# Side-chain replacements in a nanobody against an XRE family regulator

A glutamate sits in a loop between helices of the target, an XRE family transcriptional regulator from Pseudomonadota. In the starting design, a nanobody meets its negative charge with arginine and tyrosine side chains. Nothing here has been assayed: every structure and every effect on binding is a model's prediction.

Target sequence: MHKTDMDQLAGVVGRAIARQRIAAELTQEQVAERLGIGNEAVSRMERGVVMPTIGRLAELADIFQCETADLLTEASNRASDQAHHLTRLLSRVSSGDRAMLVDMVEKLAARLGSRRADTGRH

Starting nanobody: EVQVVESGGGLVQPGGSLRLSCAASGFNFSSSIYLMGWYRQAPGNQHERVAIITDVGRTWYPDSVKGRFTISRDNAKNTGYLQMNSLKSEDTAVYYCATLTPTSGGPIEYYWGQGTQVTVSS

Structure prediction before any mutation:
């Protein structure tokens, strides 16, 4: 029995590969040619059917002119997107627990902001 | 059918700012992988991509505009934006928005707007 977590990771990686390939303005055929493999092999990676090796990911990152880590995540680093994710997480807990989590986040953010007071902001 | 319309171009002094908008219709950005890019073309030059953003918010910029231009998108409105700061005379060009989508079998399908003129002159 394969692991459900590995299937989900293969999906995340596959979609990241597709996004980076399109951002590089390359066809699947052009990627396959550079890697010396068949078009179907590239398609299988992008669909999450096959998990690429670390070496393969490094080759893809070189082709796409990106970091290997870019092929391991779908997460946005934009604050607005992170806020929407937190909203979804908070919707899964009771209102009392949600209030506690919000208070903890406020306290952590305040502490982190104080560490960055070098810029003169509080 | 897919339609892309740019707006927001104009005349600005060096050091100034402009915000371009790209309204896309005939797509649902939230239901498929596709990217939005901004390209520019000055007379006598080949076009140059100045920004691209994925459906999950990851962005890339060439060195010529990095730190000065910011791409963003609102998937619910099918609208993208290019904030251009610290504009220089060499930024003068017709700016085009494009959507980039995968096709089955490999080619990337581009949908282009008509372009909006940006002129930076003292």
């Amino acid at each position: 029995m394969h692991k459900t977590d590995m299937d989900q990771l293969a999906g995340v990686v596959g979609r990241a590969i597709a996004r980076q390939r399109i951002a590089a303005e390359l066809t699947q055929e052009q990627v396959a040619e550079r890697l010396g493999i068949g078009n179907e092999a590239v398609s299988r990676m992008e669909r999450g059917v096959v998990m690429p090796t670390i070496g393969r990911l490094a080759e893809l990152a070189d082709i796409f002119q990106c970091e290997t880590a870019d092929l391991l995540t779908e997460a946005s680093n934009r604050a607005s997107d992170q806020a929407h994710h937190l909203t979804r997480l908070l919707s899964r807990v009771s209102s009392g627990d949600r209030a506690m989590l919000v208070d903890m986040v406020e306290k952590l953010a305040a502490r982190l902001g104080s560490r960055r007071a070098d810029t003169g902001r509080h | 059918e897919v339609q892309v319309v740019e707006s927001g171009g104009g005349l600005v002094q060096p050091g100034g700012s402009l915000r371009l908008s790209c309204a896309a219709s005939g797509f649902n950005f939230s239901s498929s992988i596709y990217l939005m890019g901004w390209y520019r073309q000055a007379p006598g030059n080949q076009h140059e991509r100045v920004a691209i953003i994925t459906d999950v918010g990851r962005t890339w910029y060439p060195d010529s505009v990095k730190g000065r231009f910011t791409i963003s998108r609102d998937n619910a409105k099918n609208t993208g934006y290019l904030q251009m700061n610290s504009l220089k005379s060499e930024d003068t060009a017709v700016y085009y928005c494009a959507t980039l989508t995968p096709t089955s079998g490999g080619p990337i399908e581009y949908y282009w707007g008509q372009g909006t003129q940006v002129t930076v002159s003292s």

Residues are numbered sequentially along each chain, not by an antibody scheme. The glutamate is target Glu25, and it pairs with binder Tyr39 and Arg49 in the framework and Tyr110 in CDR3, the third antigen-binding loop. The preceding target helix presents Arg15, Arg19, Ile22 and Ala23. Each step makes one replacement in the binder and is judged against the best design so far.

## Glutamine in place of Ile33

Binder Ile33, in CDR1, rests against target Arg15 and Arg19. The sequence containing glutamine here is predicted to bind more loosely, so isoleucine stays.

The variant has no dependable structure. Arginine has a hydrocarbon stem beneath its charged tip, and a nonpolar neighbor probably suits that stem better than an amide does.

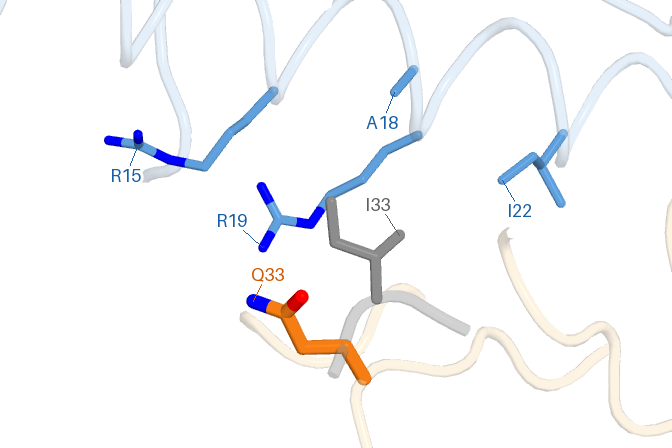
Glutamine (orange) in place of binder Ile33 (gray), with target Arg15, Ala18, Arg19 and Ile22 in blue. The close-ups each come from a single predicted structure, whose polar contacts are dashed; only those that persist from model to model count as bonds in the text.

## Tryptophan in place of Ile108

Ile108, in the binder's CDR3, lies against target Ile22 and Glu25. With tryptophan, predicted affinity worsens sharply, and the replacement is dropped.

The new contacts are uncertain, but the broad indole ring may simply be too large for the space that isoleucine fills.

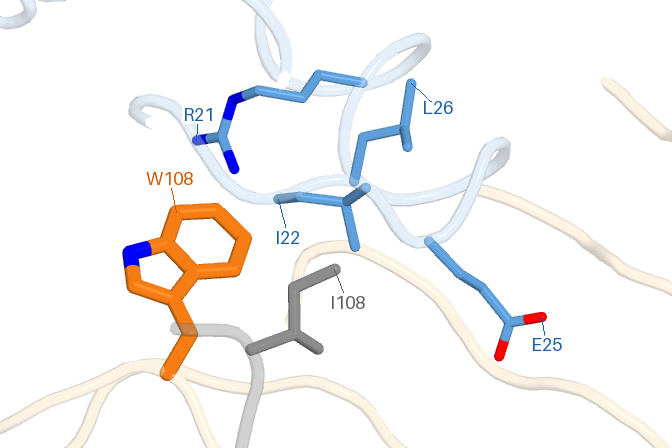
Tryptophan in place of Ile108, overlaid on the earlier pose, with target Arg21, Ile22, Glu25 and Leu26.

## Glycine in place of Leu35

Binder Leu35, in CDR1, covers target Ile22 and Ala23. In silico, the glycine variant's affinity falls far below that of the best design so far. Leucine is retained.

The model cannot place this variant reliably. Removing the side chain presumably gives up a close hydrophobic fit, and glycine may also loosen the backbone.

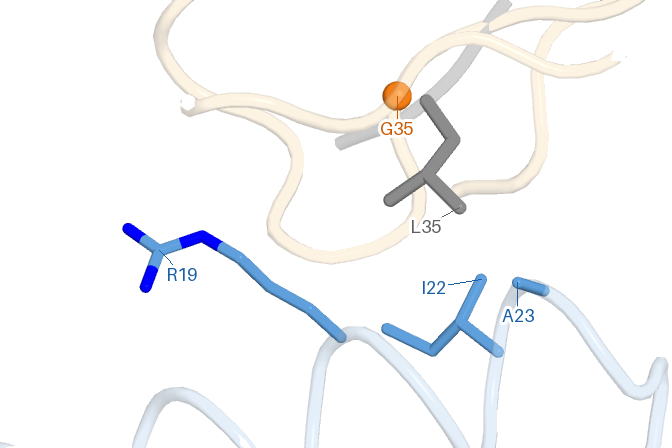
Glycine in place of Leu35, overlaid on the earlier pose, with target Arg19, Ile22 and Ala23.

## Glutamine in place of Trp60

Binder Trp60, in CDR2, leans on target Ala23. The sequence containing glutamine is predicted to bind more tightly and becomes the best design so far.

Gln60 forms a hydrogen bond to target Gln20. Alanine offers a large ring little surface, so a smaller side chain with a polar partner plausibly suits this spot better.

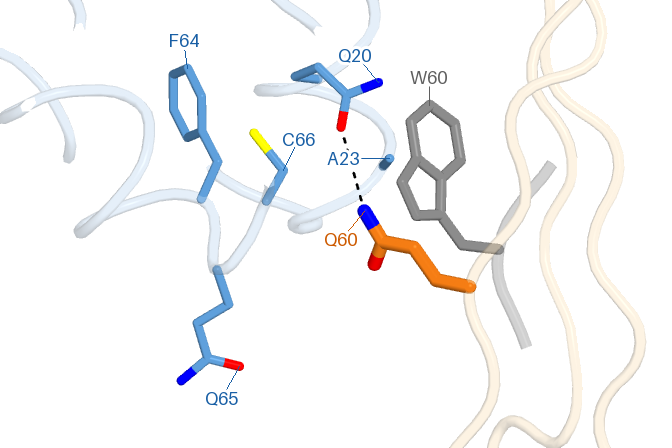
Glutamine in place of Trp60, with target Gln20, Ala23, Phe64, Gln65 and Cys66.

## Tryptophan in place of Ile108, with Gln60 present

This step repeats an earlier replacement in the updated binder, where Ile108 still touches target Ile22 and Glu25. Computed affinity again worsens greatly, and isoleucine stays.

No trustworthy pose emerges. If the ring is too bulky, the change in CDR2 does nothing to make room for it.

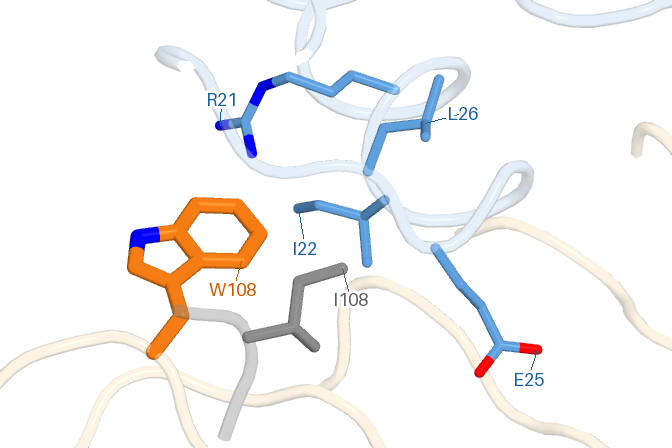
Tryptophan in place of Ile108, superimposed on the preceding design's pose, with target Arg21, Ile22, Glu25 and Leu26.

## Phenylalanine in place of Leu100

Binder Leu100, in CDR3, also presses against target Ile22 and Glu25. The phenylalanine variant's modelled affinity declines steeply, and it is set aside.

Its contacts cannot be assigned with confidence. Both residues are hydrophobic, which suggests that shape matters here: a flat, rigid ring may not fit where branched leucine does.

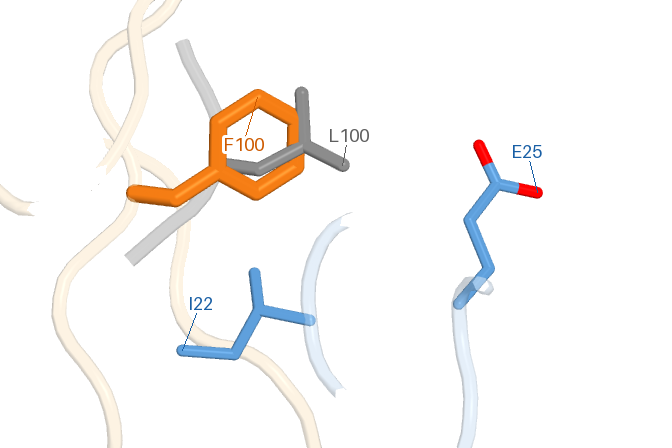
Phenylalanine in place of Leu100, with target Ile22 and Glu25.

## Serine in place of Asp55

In CDR2, binder Asp55 forms a salt bridge with target Arg19. The sequence containing serine is expected to bind far more loosely, so aspartate remains.

The bound arrangement is unresolved, but serine is short and neutral, and loss of the charge pair is the likely cost.

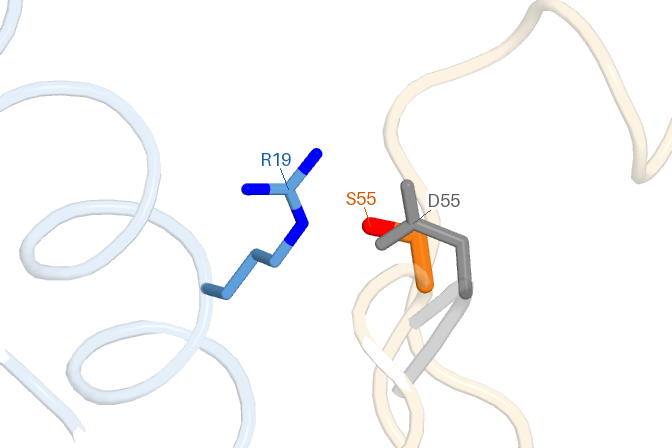
Serine in place of Asp55, overlaid on the earlier pose, with target Arg19.

## Valine in place of Ile52

Binder Ile52, in CDR2, touches target Ala23. With valine, predicted affinity is much worse, and isoleucine is kept.

There is no reliable structure to inspect. Valine is one methylene group smaller and might leave a gap at the interface or within the nanobody, but the original contact alone does not explain so large a loss.

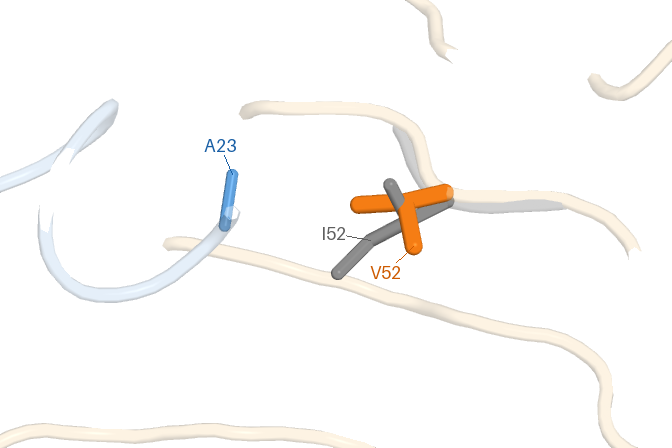
Valine in place of Ile52, overlaid on the earlier pose, with target Ala23.

## Tyrosine in place of Leu35

This step returns to binder Leu35, over target Ile22 and Ala23. In silico, the tyrosine variant's affinity drops far below that of the best design so far, and leucine stays.

The pose is uncertain, though the ring may crowd the target helix. Together with glycine, tyrosine suggests a position sensitive to both too little and too much volume.

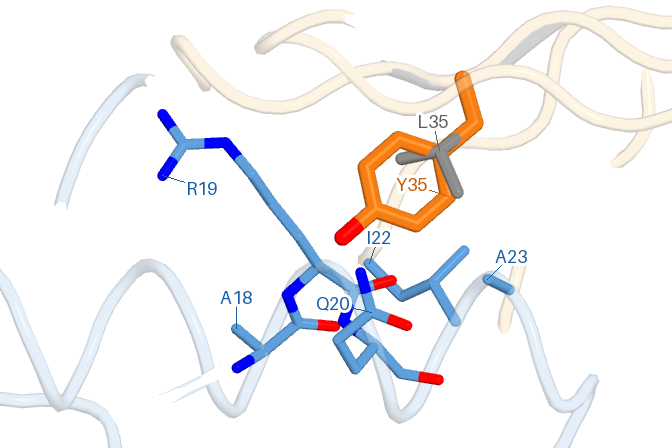
Tyrosine in place of Leu35, overlaid on the earlier pose, with target Ala18, Arg19, Gln20, Ile22 and Ala23.

## Aspartate in place of Thr54

Binder Thr54, in CDR2, sits against target Arg19. The sequence containing aspartate is predicted to bind more tightly and is carried forward, along with Gln60.

Asp54 still lies against target Arg19. Elsewhere, binder Arg58 gains a hydrogen bond to the backbone of target Asp70, while binder Ile52 loses contact with target Ala23. Extra negative charge near the arginine probably helps, although Asp54 makes no salt bridge in the model.

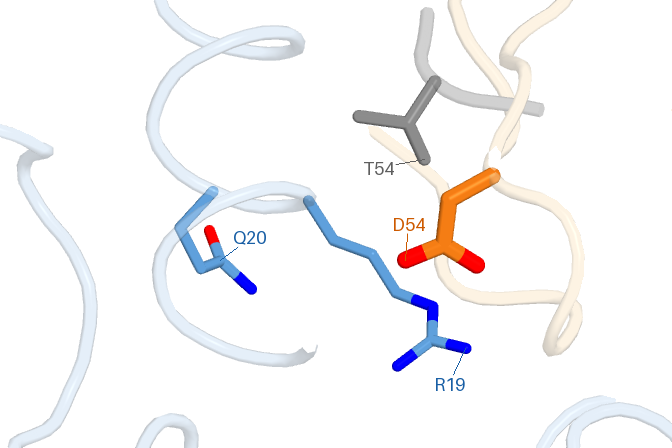
Aspartate in place of Thr54, with target Arg19 and Gln20.

## Methionine in place of Leu35

Methionine is nonpolar and close in size to binder Leu35, which contacts target Ile22 and Ala23. Computed affinity worsens sharply, and the replacement is discarded.

The model settles on no convincing complex. With glycine, tyrosine and methionine all disfavored, the position seems to need leucine's branched shape as well as its volume.

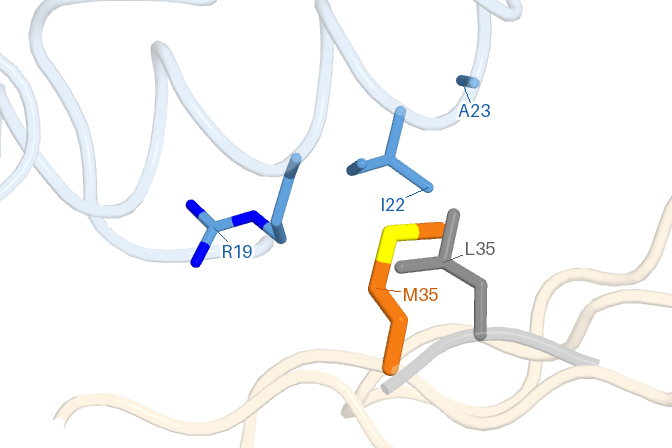
Methionine in place of Leu35, with target Arg19, Ile22 and Ala23.

## Glycine in place of Pro107

Binder Pro107, in CDR3, only grazes target Thr27. The glycine variant's modelled affinity improves, so Gly107 joins Asp54 and Gln60 in the best design so far.

Gly107 brushes target Arg21 and Thr27, and binder Arg58 now also rests against target Asp70. These small changes do not clearly explain the gain. Removing proline's ring may let the loop settle more comfortably.

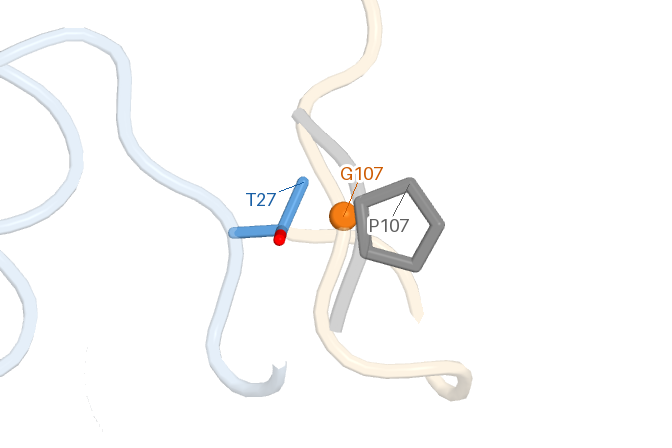
Glycine in place of Pro107, with target Thr27.

## Asparagine in place of Leu100

Asparagine puts a polar group of roughly leucine's outline where binder Leu100 meets target Ile22 and Glu25. The sequence containing it is predicted to bind much more loosely, and leucine remains.

The new contacts are unknown. Read alongside phenylalanine, the result suggests that this position needs both a suitable shape and a nonpolar surface.

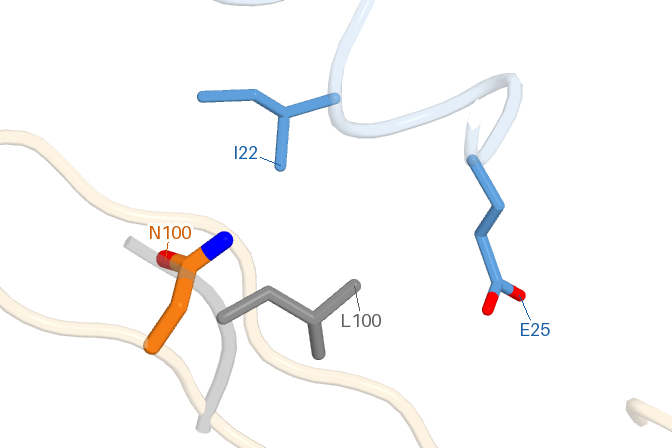
Asparagine in place of Leu100, overlaid on the earlier pose, with target Ile22 and Glu25.

## Alanine in place of Gly106

The backbone of binder Gly106, in CDR3, hydrogen-bonds to target Arg21 and to the backbone of target Gln28. With alanine, predicted affinity worsens, so glycine stays.

Ala106 keeps the bond to target Gln28 and nestles against that residue, but loses the bond to target Arg21. The methyl group may disturb the local geometry, at a cost its packing does not repay.

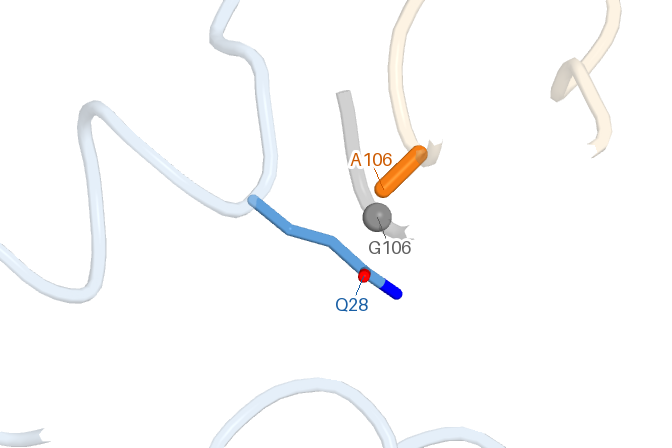
Alanine in place of Gly106, with target Gln28.

## Lysine in place of Gly107

Binder Gly107 makes only glancing contact with target Arg21 and Thr27. In silico, the lysine variant's affinity is on par with the best design so far, which keeps glycine.

Lys107 touches the same residues just as lightly. Since such different residues perform alike, the earlier gain probably owes more to removing proline than to adding glycine.

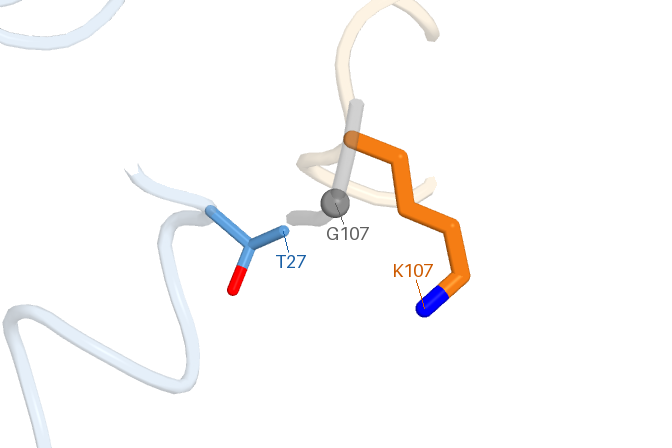
Lysine in place of Gly107, with target Thr27.

## Isoleucine in place of Val56

At this stage binder Val56, in CDR2, contacts target Arg19. The sequence containing isoleucine is predicted to bind about as tightly, and valine is retained.

Ile56 keeps that contact and also reaches target Glu74. Extra hydrocarbon beside a charged side chain apparently adds little.

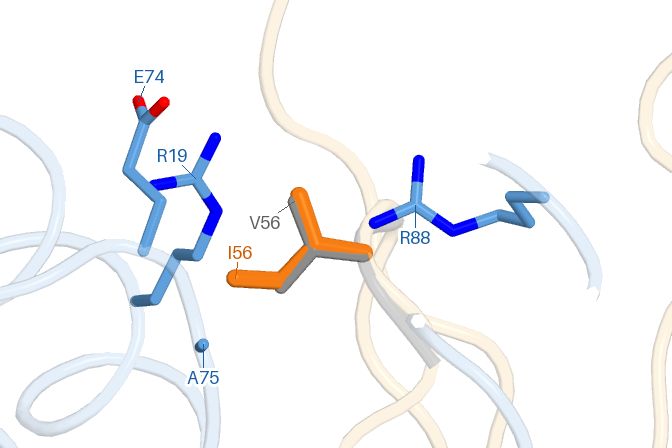
Isoleucine in place of Val56, with the earlier binder overlaid on the new pose beside target Arg19, Glu74, Ala75 and Arg88.

## Phenylalanine in place of Pro102

Binder Pro102, in CDR3, lies against target Ile22. With phenylalanine, computed affinity worsens greatly, and proline stays.

The variant cannot be positioned with confidence. The replacement adds bulk and removes a backbone constraint, and either could upset the fit.

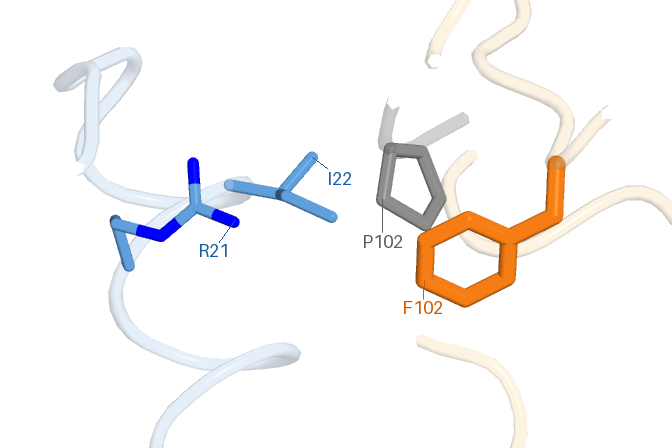
Phenylalanine in place of Pro102, overlaid on the earlier pose, with target Arg21 and Ile22.

## Asp54, Gln60 and Gly107 together

The best design overall has aspartate in place of Thr54, glutamine in place of Trp60 and glycine in place of Pro107. Its predicted binding is far better than that of the start, and its interface is modelled with confidence.

Final nanobody: EVQVVESGGGLVQPGGSLRLSCAASGFNFSSSIYLMGWYRQAPGNQHERVAIIDDVGRTQYPDSVKGRFTISRDNAKNTGYLQMNSLKSEDTAVYYCATLTPTSGGGIEYYWGQGTQVTVSS

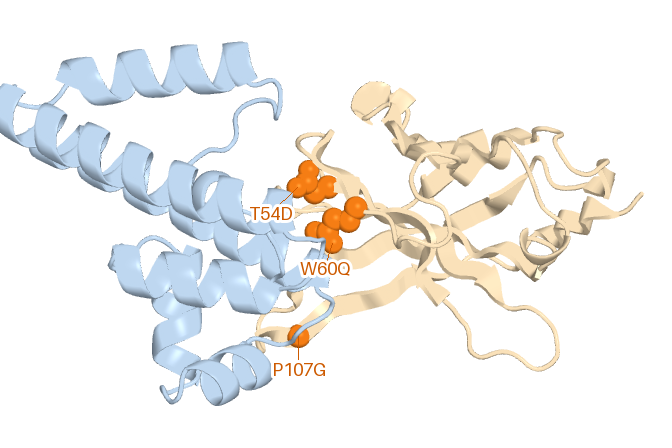
The whole final complex, with the target pale blue, the binder pale orange and the side chains that differ from the start as orange spheres.

The predictions favor closely fitted nonpolar side chains around target Ile22, supplied by binder Leu35, Leu100, Pro102 and Ile108. Every replacement tried at these positions carries a large predicted penalty. Isoleucine is also preferred over glutamine at binder position 33 and over valine at 52, although Ile52 makes no direct contact in the final model.

Beside target Arg19, the predictions favor acidic side chains at binder positions 54 and 55. At binder position 60 they prefer glutamine to tryptophan, though its hydrogen bond to target Gln20 is not among the final contacts. Binder Tyr39, Arg49 and Tyr110 hold target Glu25, while binder Arg58 hydrogen-bonds to target Asn77 and the backbone of target Asp70, Thr73 and Ala75. No step tests these binder residues, so their importance is inferred from the structure alone.

In the binder's CDR3, the predictions favor glycine at 106, where the backbone makes the bonds, and accept either glycine or lysine at 107. They argue against proline at 107, against losing the charge at 55, and against aromatic, polar or reshaped side chains in the cluster around target Ile22.